Mutations at the interface of a minibinder against Tsukamurella quinol monooxygenase

Target sequence: MTVLVSAVVKPTAEGRAAVREAIATALPLVRQEPGCISYDAAENESEFFFIEQWASPEALKAHSSSPAFTAMVQAIGELLQEPLQVRTGLAL

Starting binder, 92 residues: SGAIRKLIKKLKENFDKDKVADAFAELFEKYEEFDGDLSDEELEDILRELFEKHGVDSSDLDFEDVVRFFQNFMPWFIDPDEFRAFLKKLLE

Backbone model:
Amino acid sequence: MTVLVSAVVKPTAEGRAAVREAIATALPLVRQEPGCISYDAAENESEFFFIEQWASPEALKAHSSSPAFTAMVQAIGELLQEPLQVRTGLAL
Amino acid sequence: SGAIRKLIKKLKENFDKDKVADAFAELFEKYEEFDGDLSDEELEDILRELFEKHGVDSSDLDFEDVVRFFQNFMPWFIDPDEFRAFLKKLLE
Repeated sequence: MTVLVSAVVKPTAEGRAAVREAIATALPLVRQEPGCISYDAAENESEFFFIEQWASPEALKAHSSSPAFTAMVQAIGELLQEPLQVRTGLAL
Repeated sequence: SGAIRKLIKKLKENFDKDKVADAFAELFEKYEEFDGDLSDEELEDILRELFEKHGVDSSDLDFEDVVRFFQNFMPWFIDPDEFRAFLKKLLE
């Protein structure tokens, strides 16, 4: 059952460039993870957001402990203006 | 954001990373048990208890900052074991 995820990352002004670099580094690596159907991120004037598709809940769970993901979180997590906003659901 | 960076540095330098990670992982378990229905004050109270339970001397910690740390990092993870492993790495 395909899983859809959306997430919003609001960096501090000082952290914005580092967050962009961390996300850009992670994108090609995460796209190679088992069960990743698509993994996209975009930037606007105030935030970054993710739009993701995973082949199964199990694939998404494995992603949450993957080296690419955890390295990104480590690089980003102290650079946020506010906590991550995330929504996850089974595709209709 | 500067406060979270300073807290991470303090935790790395002055605390047992395994005990700290275990306390935060148990907080994650409780947070899930209540479906995230815990106020900042409730999180602070529970975290003080968990630090004491796990042998973490928290007398020099600002618990507003500790709660914000939890709120910034916890949403990236699906379960407490992944969060615990991440925290041990973050605090090395």

The site comprised a helical stretch of the target, from K61 to G77, and the following loop, from E78 to L84. Binder helix 4 laid F73, P75 and W76 on its hydrophobic middle, around target V73 and L84. On the flanks, binder R5 paired with target E78, binder D79 and E82 paired with target K61, and binder F86 and L90 rested on target Q74.

All structures and changes in binding were computed, not measured. Each step mutated the working design, the best binder up to that point.

Step 1. L90A shortened a helix 5 leucine that lay against target Q74. With it applied, binding was predicted to weaken. The alanine only grazed target T70 and Q74, and binder R5 lost its salt bridge, suggesting that the leucine helped seat the binder.

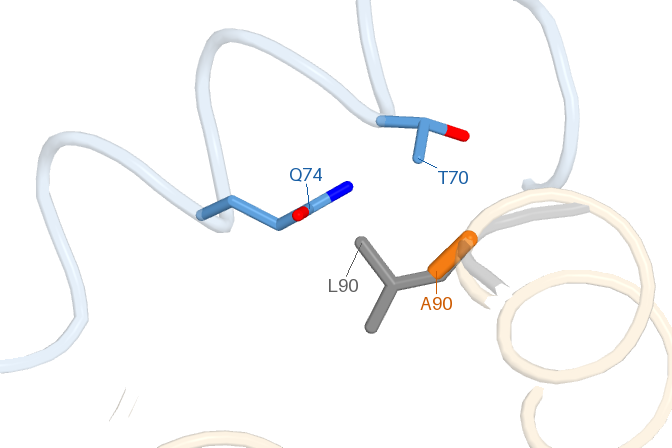
L90A near target T70 and Q74, with the old binder laid onto the new pose, the old side chain gray, the new one orange and target residues blue. The close-ups each come from a single predicted structure, whose polar contacts are dashed; the text follows the consensus of the predictions, so the two can differ.

Step 2. R5Y replaced the helix 1 arginine that paired with target E78. This was predicted to be a poorer binder than the working design. The tyrosine scarcely reached target Q74 and E78, and losing a positive charge beside the glutamate probably contributed.

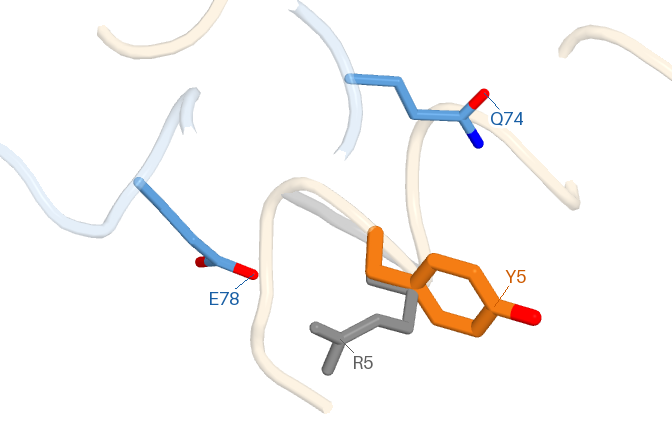
R5Y near target Q74 and E78, with the old binder laid onto the new pose.

Step 3. R5Y/P75V/E82Y/L90M changed residues that met, respectively, target E78, L84, the patch of K61, S64 and S65, and Q74. The predicted effect was much weaker binding. No reliable pose emerged, so contacts could not explain it, although two salt-bridging side chains had been removed.

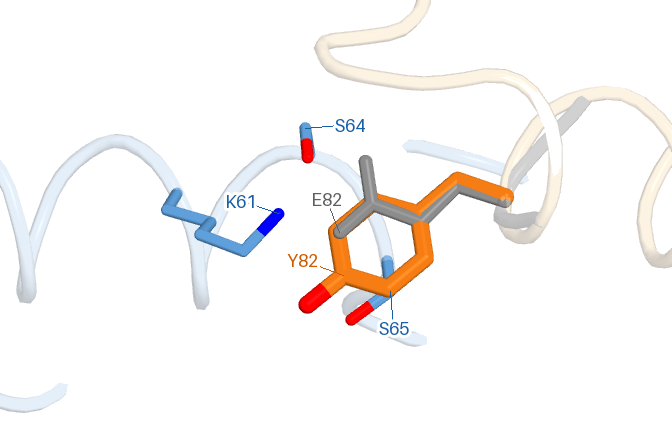
E82Y near target K61, S64 and S65, with the variant laid onto the earlier pose.

Step 4. F73Q/I78V altered a helix 4 ring lying on target V73 and G77 and a loop residue touching target L60, K61 and S64. In the models, the pair appeared to compromise binding. The pose shifted, leaving the glutamine hardly in contact and the valine on target T88. Either loss of hydrophobic surface could have been responsible.

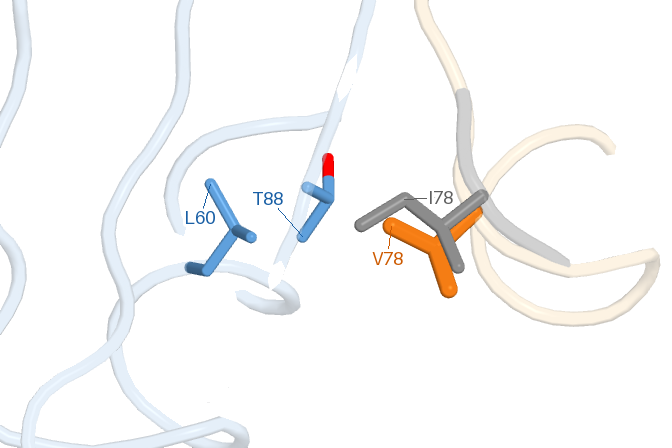
I78V with target L60 and T88, the old binder laid onto the new pose.

Step 5. F77W enlarged a loop residue that rested on target V73. This form was predicted to perform worse than the working design. The tryptophan touched target S64, F69 and V73 and hydrogen-bonded to the S64 backbone. These added contacts did not explain the decline, and the starting sequence remained the working design.

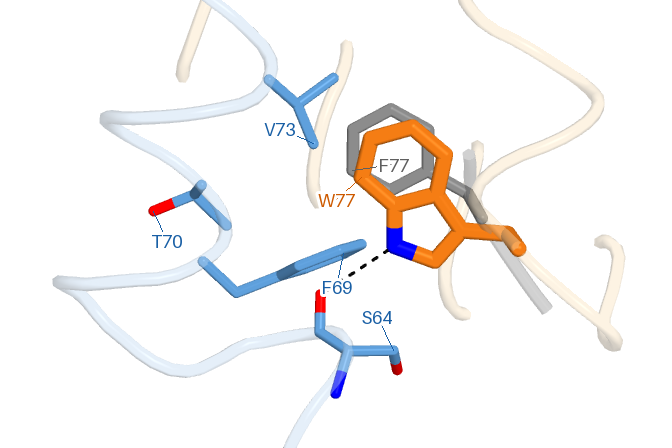
F77W among target S64, F69, T70 and V73.

Step 6. K6E reversed a helix 1 charge that had no lasting contact with the target. Predicted affinity turned out higher, and the mutation was kept. The glutamate also stayed clear of the target, while binder N72 gained contact with target L80. Any benefit was presumably indirect, perhaps through the charge balance of this lysine-rich helix.

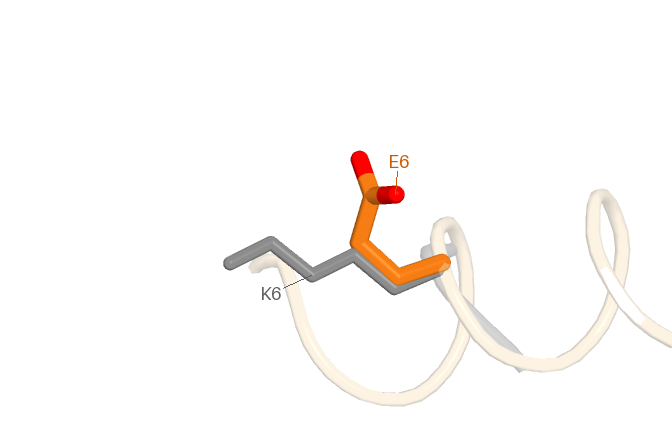
K6E, with the old binder laid onto the new pose and no target residue near enough to draw.

Step 7. S1D changed the binder's first residue, which brushed target E78. With it applied, binding was expected to stay about the same. The aspartate found no stable partner, suggesting that this side chain mattered little, and it was not kept.

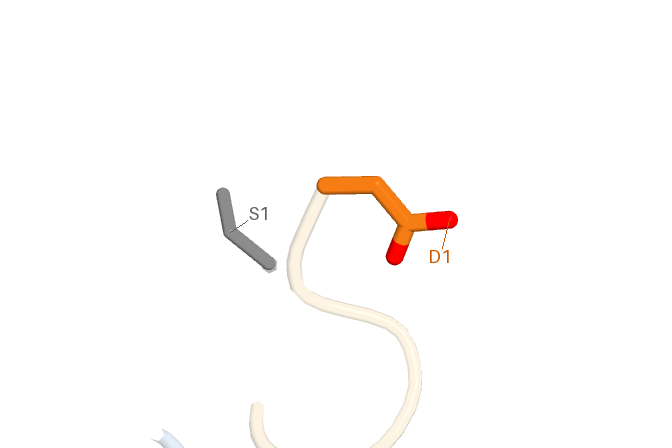
S1D, with no target residue near enough to draw.

Step 8. F73Y/W76F exchanged two helix 4 aromatics, the first lying on target V73 and G77, the second on target V9, F69, V73, I76 and L84. The result was predicted to be a better binder and became the working design. The tyrosine kept its packing and hydrogen-bonded to the backbone of target E78, while the phenylalanine touched target F69, V73, I76, L80 and L84. The new bond, a better fit of the smaller ring, or both may have helped.

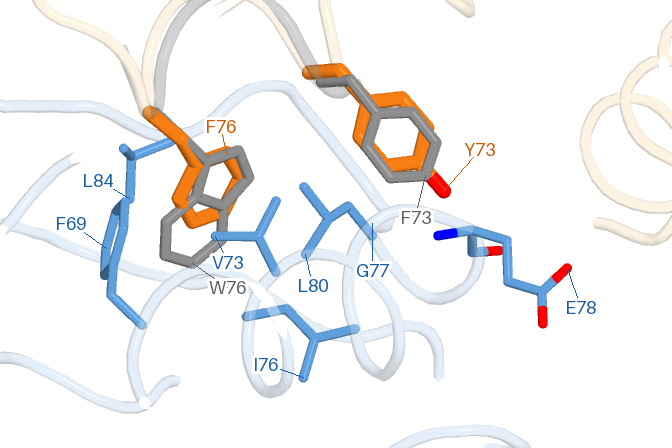
F73Y/W76F with target F69, V73, I76, G77, E78, L80 and L84.

Step 9. R5E/P75I/F77L/L90W replaced residues contacting target E78, L84, V73 and Q74, respectively. The computed effect was far weaker binding, and the binder could not be placed with confidence. Repulsion between binder E5 and target E78 was plausible but could not be separated from the other changes.

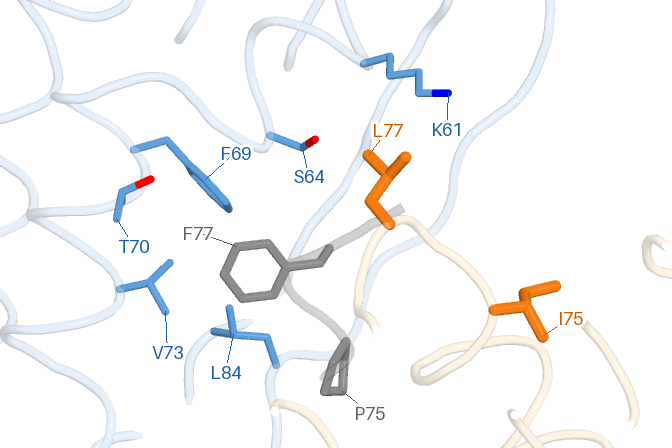
P75I/F77L with target K61, S64, F69, T70, V73 and L84.

Step 10. F76L/L90I changed the ring seated among target F69, V73, I76, L80 and L84, and the leucine on target Q74. In the models, this appeared to compromise binding severely. There was no dependable pose to inspect. Leucine may have filled the hydrophobic patch less well, though the branched isoleucine could also have been costly.

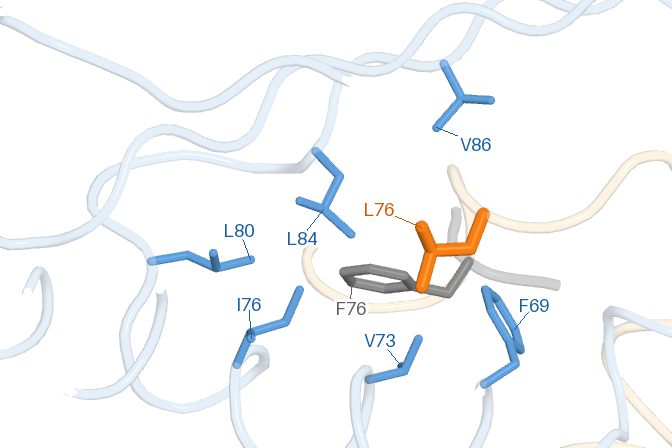
F76L with target F69, V73, I76, L80, L84 and V86.

Step 11. I4A/P75K/E82D/F86L altered, in order, contacts with target E78, with L84, with K61 and S64, and with T70, V73 and Q74. This form was predicted to perform far worse than the working design. Most contacts survived, but the leucine missed target T70, and binder N72 let go of target G77 and L80. Reduced hydrophobic bulk or a charge beside target L84 may have contributed.

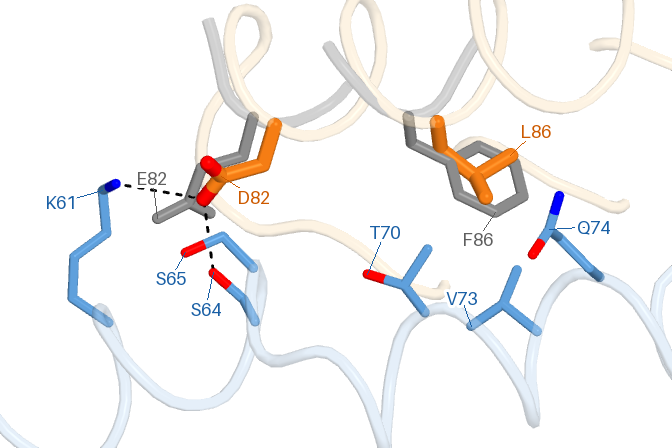
E82D/F86L with target K61, S64, S65, T70, V73 and Q74.

Step 12. R5K/N72Y replaced the arginine paired with target E78 and a helix 4 asparagine that touched target L80 and bonded to the G77 backbone. Computed affinity turned out much lower. The tyrosine spread along target L80 to P83 and bonded to the Q81 backbone, but the lysine made no salt bridge, and binder Y73 lost its hydrogen bond. The losses at target E78 may have outweighed the new packing.

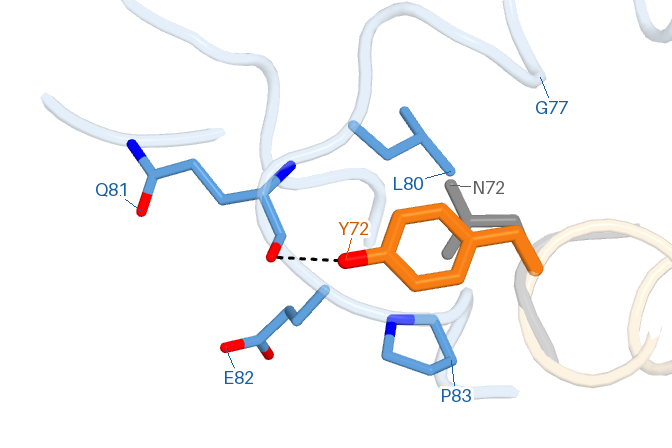
N72Y with target G77, L80, Q81, E82 and P83.

Step 13. G2K/I8R changed two helix 1 residues, a glycine without a regular target partner and an isoleucine that skimmed target E78. With both applied, binding was predicted to strengthen, and they were carried forward. The arginine formed a salt bridge with target E78, while the lysine stayed free. That bridge was the likeliest cause, though replacing glycine could also have steadied the helix. Binder Y73 lost its hydrogen bond here too, so that bond seemed dispensable.

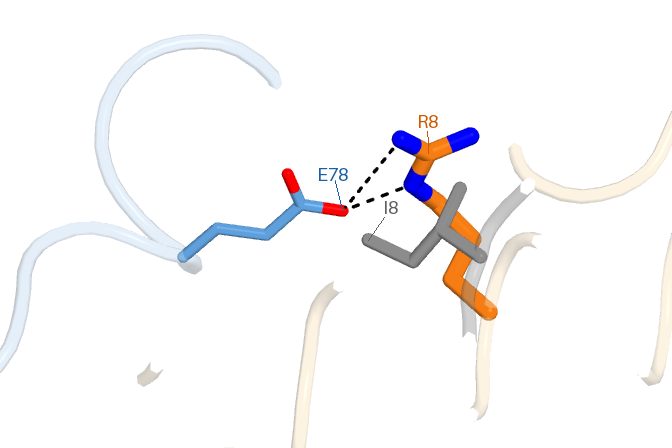
I8R beside target E78.

Step 14. N72L/I78P/E82V/E92Q replaced an asparagine bonded to the backbone of target G77, an isoleucine on target L60, a glutamate meeting target K61 and S64, and a terminal residue with no steady contact. The result was expected to be a better binder, and all four were kept. The leucine lay on target E82 and P83, the proline and valine both met target S64, and binder R68 bonded to the backbone of target Q81. Trading polar contacts for nonpolar packing may have helped, but no single mutation could be credited.

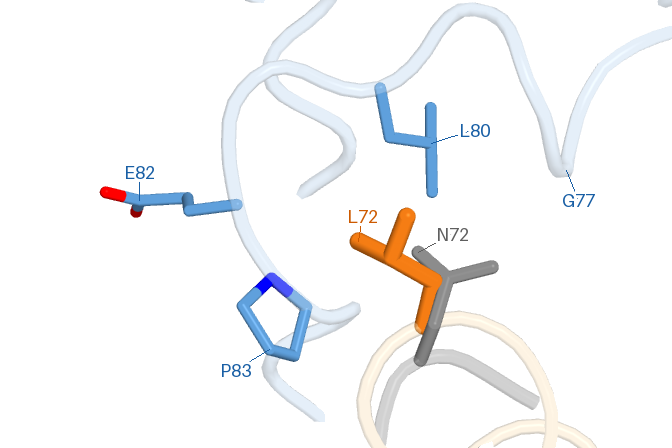
N72L with target G77, L80, E82 and P83.

Step 15. F76M/K89H changed the central ring and a helix 5 lysine that lightly touched target T70 and Q74. The predicted effect was much weaker binding. The histidine hydrogen-bonded to target Q74, but the methionine retained only target V73 and L84, losing F69, I76 and L80. Together with step 10, this suggested a need for an aromatic at binder position 76, although neither step isolated it.

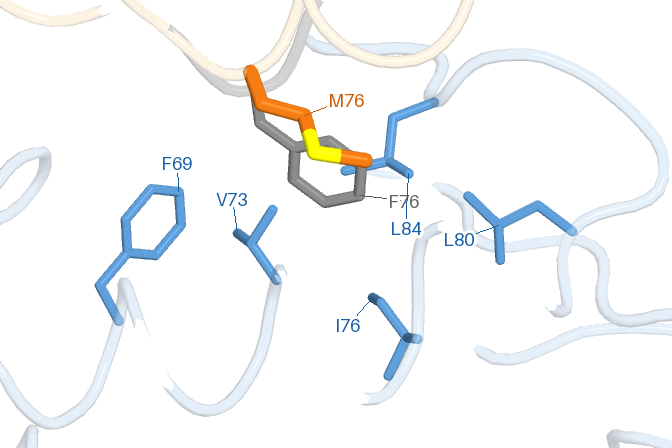
F76M with target F69, V73, I76, L80 and L84.

Step 16. R48E/V82I reversed a helix 3 charge outside the interface and enlarged the valine on target S64. This form was predicted to perform on a par with the working design and was not adopted. The isoleucine also reached target K61, apparently to little net effect.

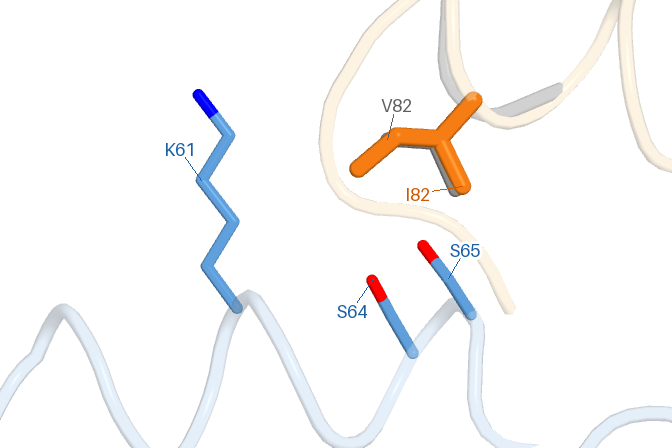
V82I with target K61, S64 and S65.

Step 17. R8K/F86L replaced the arginine bridging to target E78 and the helix 5 ring on target T70, V73 and Q74. Modelled affinity turned out far lower. The lysine preserved the salt bridge, whereas the leucine lost target Q74 and binder I4 slipped off target E78. As in step 11, the missing ring was a plausible cause.

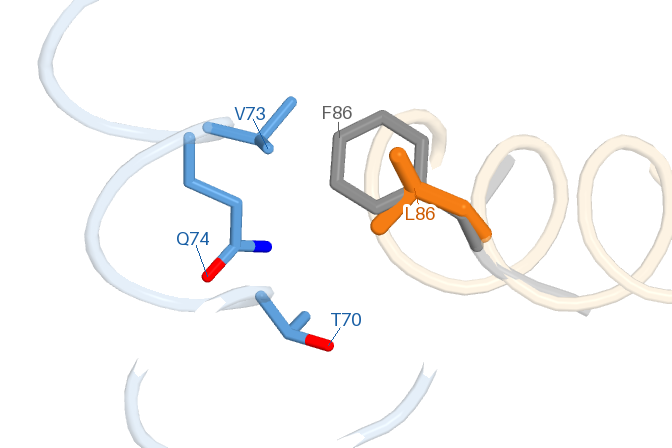
F86L with target T70, V73 and Q74.

Step 18. R68M/F86S removed the helix 4 arginine bonded to the backbone of target Q81, along with the same helix 5 ring. With both applied, binding was expected to weaken sharply. The methionine made no lasting contact, and the serine only brushed target S64. New hydrogen bonds from binder R8 and K89 to target Q74 apparently could not compensate.

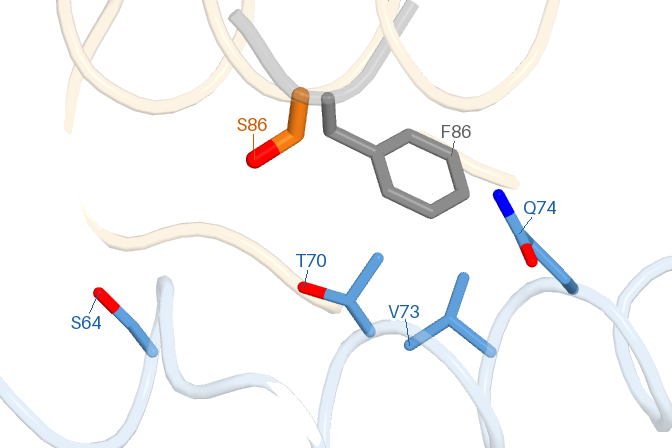
F86S with target S64, T70, V73 and Q74.

Step 19. I4E/R68Y changed the helix 1 isoleucine lying against target E78 and the arginine bonded to target Q81. In the models, the pair appeared to compromise binding heavily. The tyrosine kept the backbone bond and touched target P83, while binder L72 moved from target E82 and P83 to L80. The new glutamate hardly met target G77 and E78, perhaps because like charges repelled.

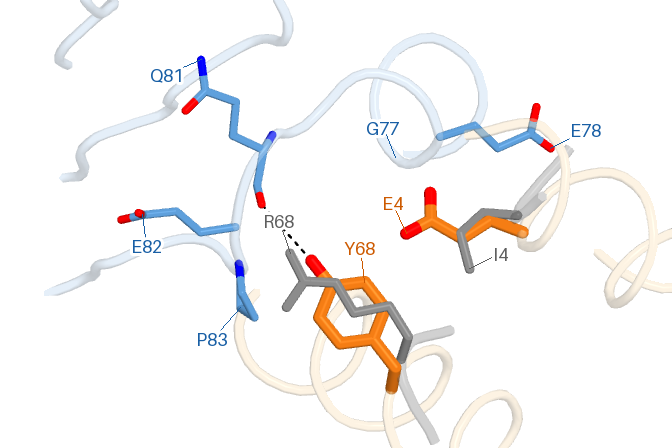
I4E/R68Y with target G77, E78, Q81, E82 and P83.

The best design was the one from step 14, carrying G2K/K6E/I8R/N72L/F73Y/W76F/I78P/E82V/E92Q. It was predicted to bind far better than the start, with a confidently modelled interface.

Final sequence: SKAIRELRKKLKENFDKDKVADAFAELFEKYEEFDGDLSDEELEDILRELFEKHGVDSSDLDFEDVVRFFQLYMPFFPDPDVFRAFLKKLLQ

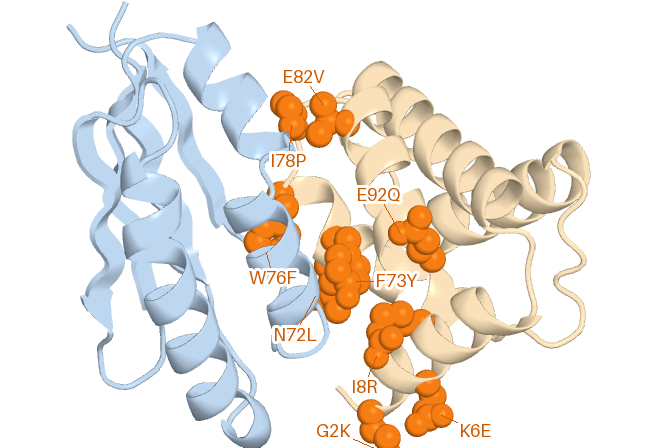
The final complex, with the target pale blue, the binder pale orange and side chains that differ from the start as orange spheres.

The predictions favored an aromatic center: binder F76 among target F69, V73, I76, L80 and L84, binder Y73 over target V73 and G77, and binder F86 across target T70, V73 and Q74. Every variant that removed one of these rings fared worse, though always alongside other mutations. Single mutations supported phenylalanine over tryptophan at binder position 77 and leucine over alanine at 90. Binder P75, on target L84, was replaced only in combinations that fared far worse.

At the edges, the predictions favored arginines at binder positions 5 and 8 and a hydrophobic I4 around target E78, with binder R68 and L72 along target Q81 to P83. Compact nonpolar residues at binder positions 78 and 82 suited target S64, while binder D79, never varied, kept its salt bridge to target K61. The predictions argued against acids at binder positions 4 and 5, against nonaromatic replacements for the central rings, and against adding bulk merely to gain contacts.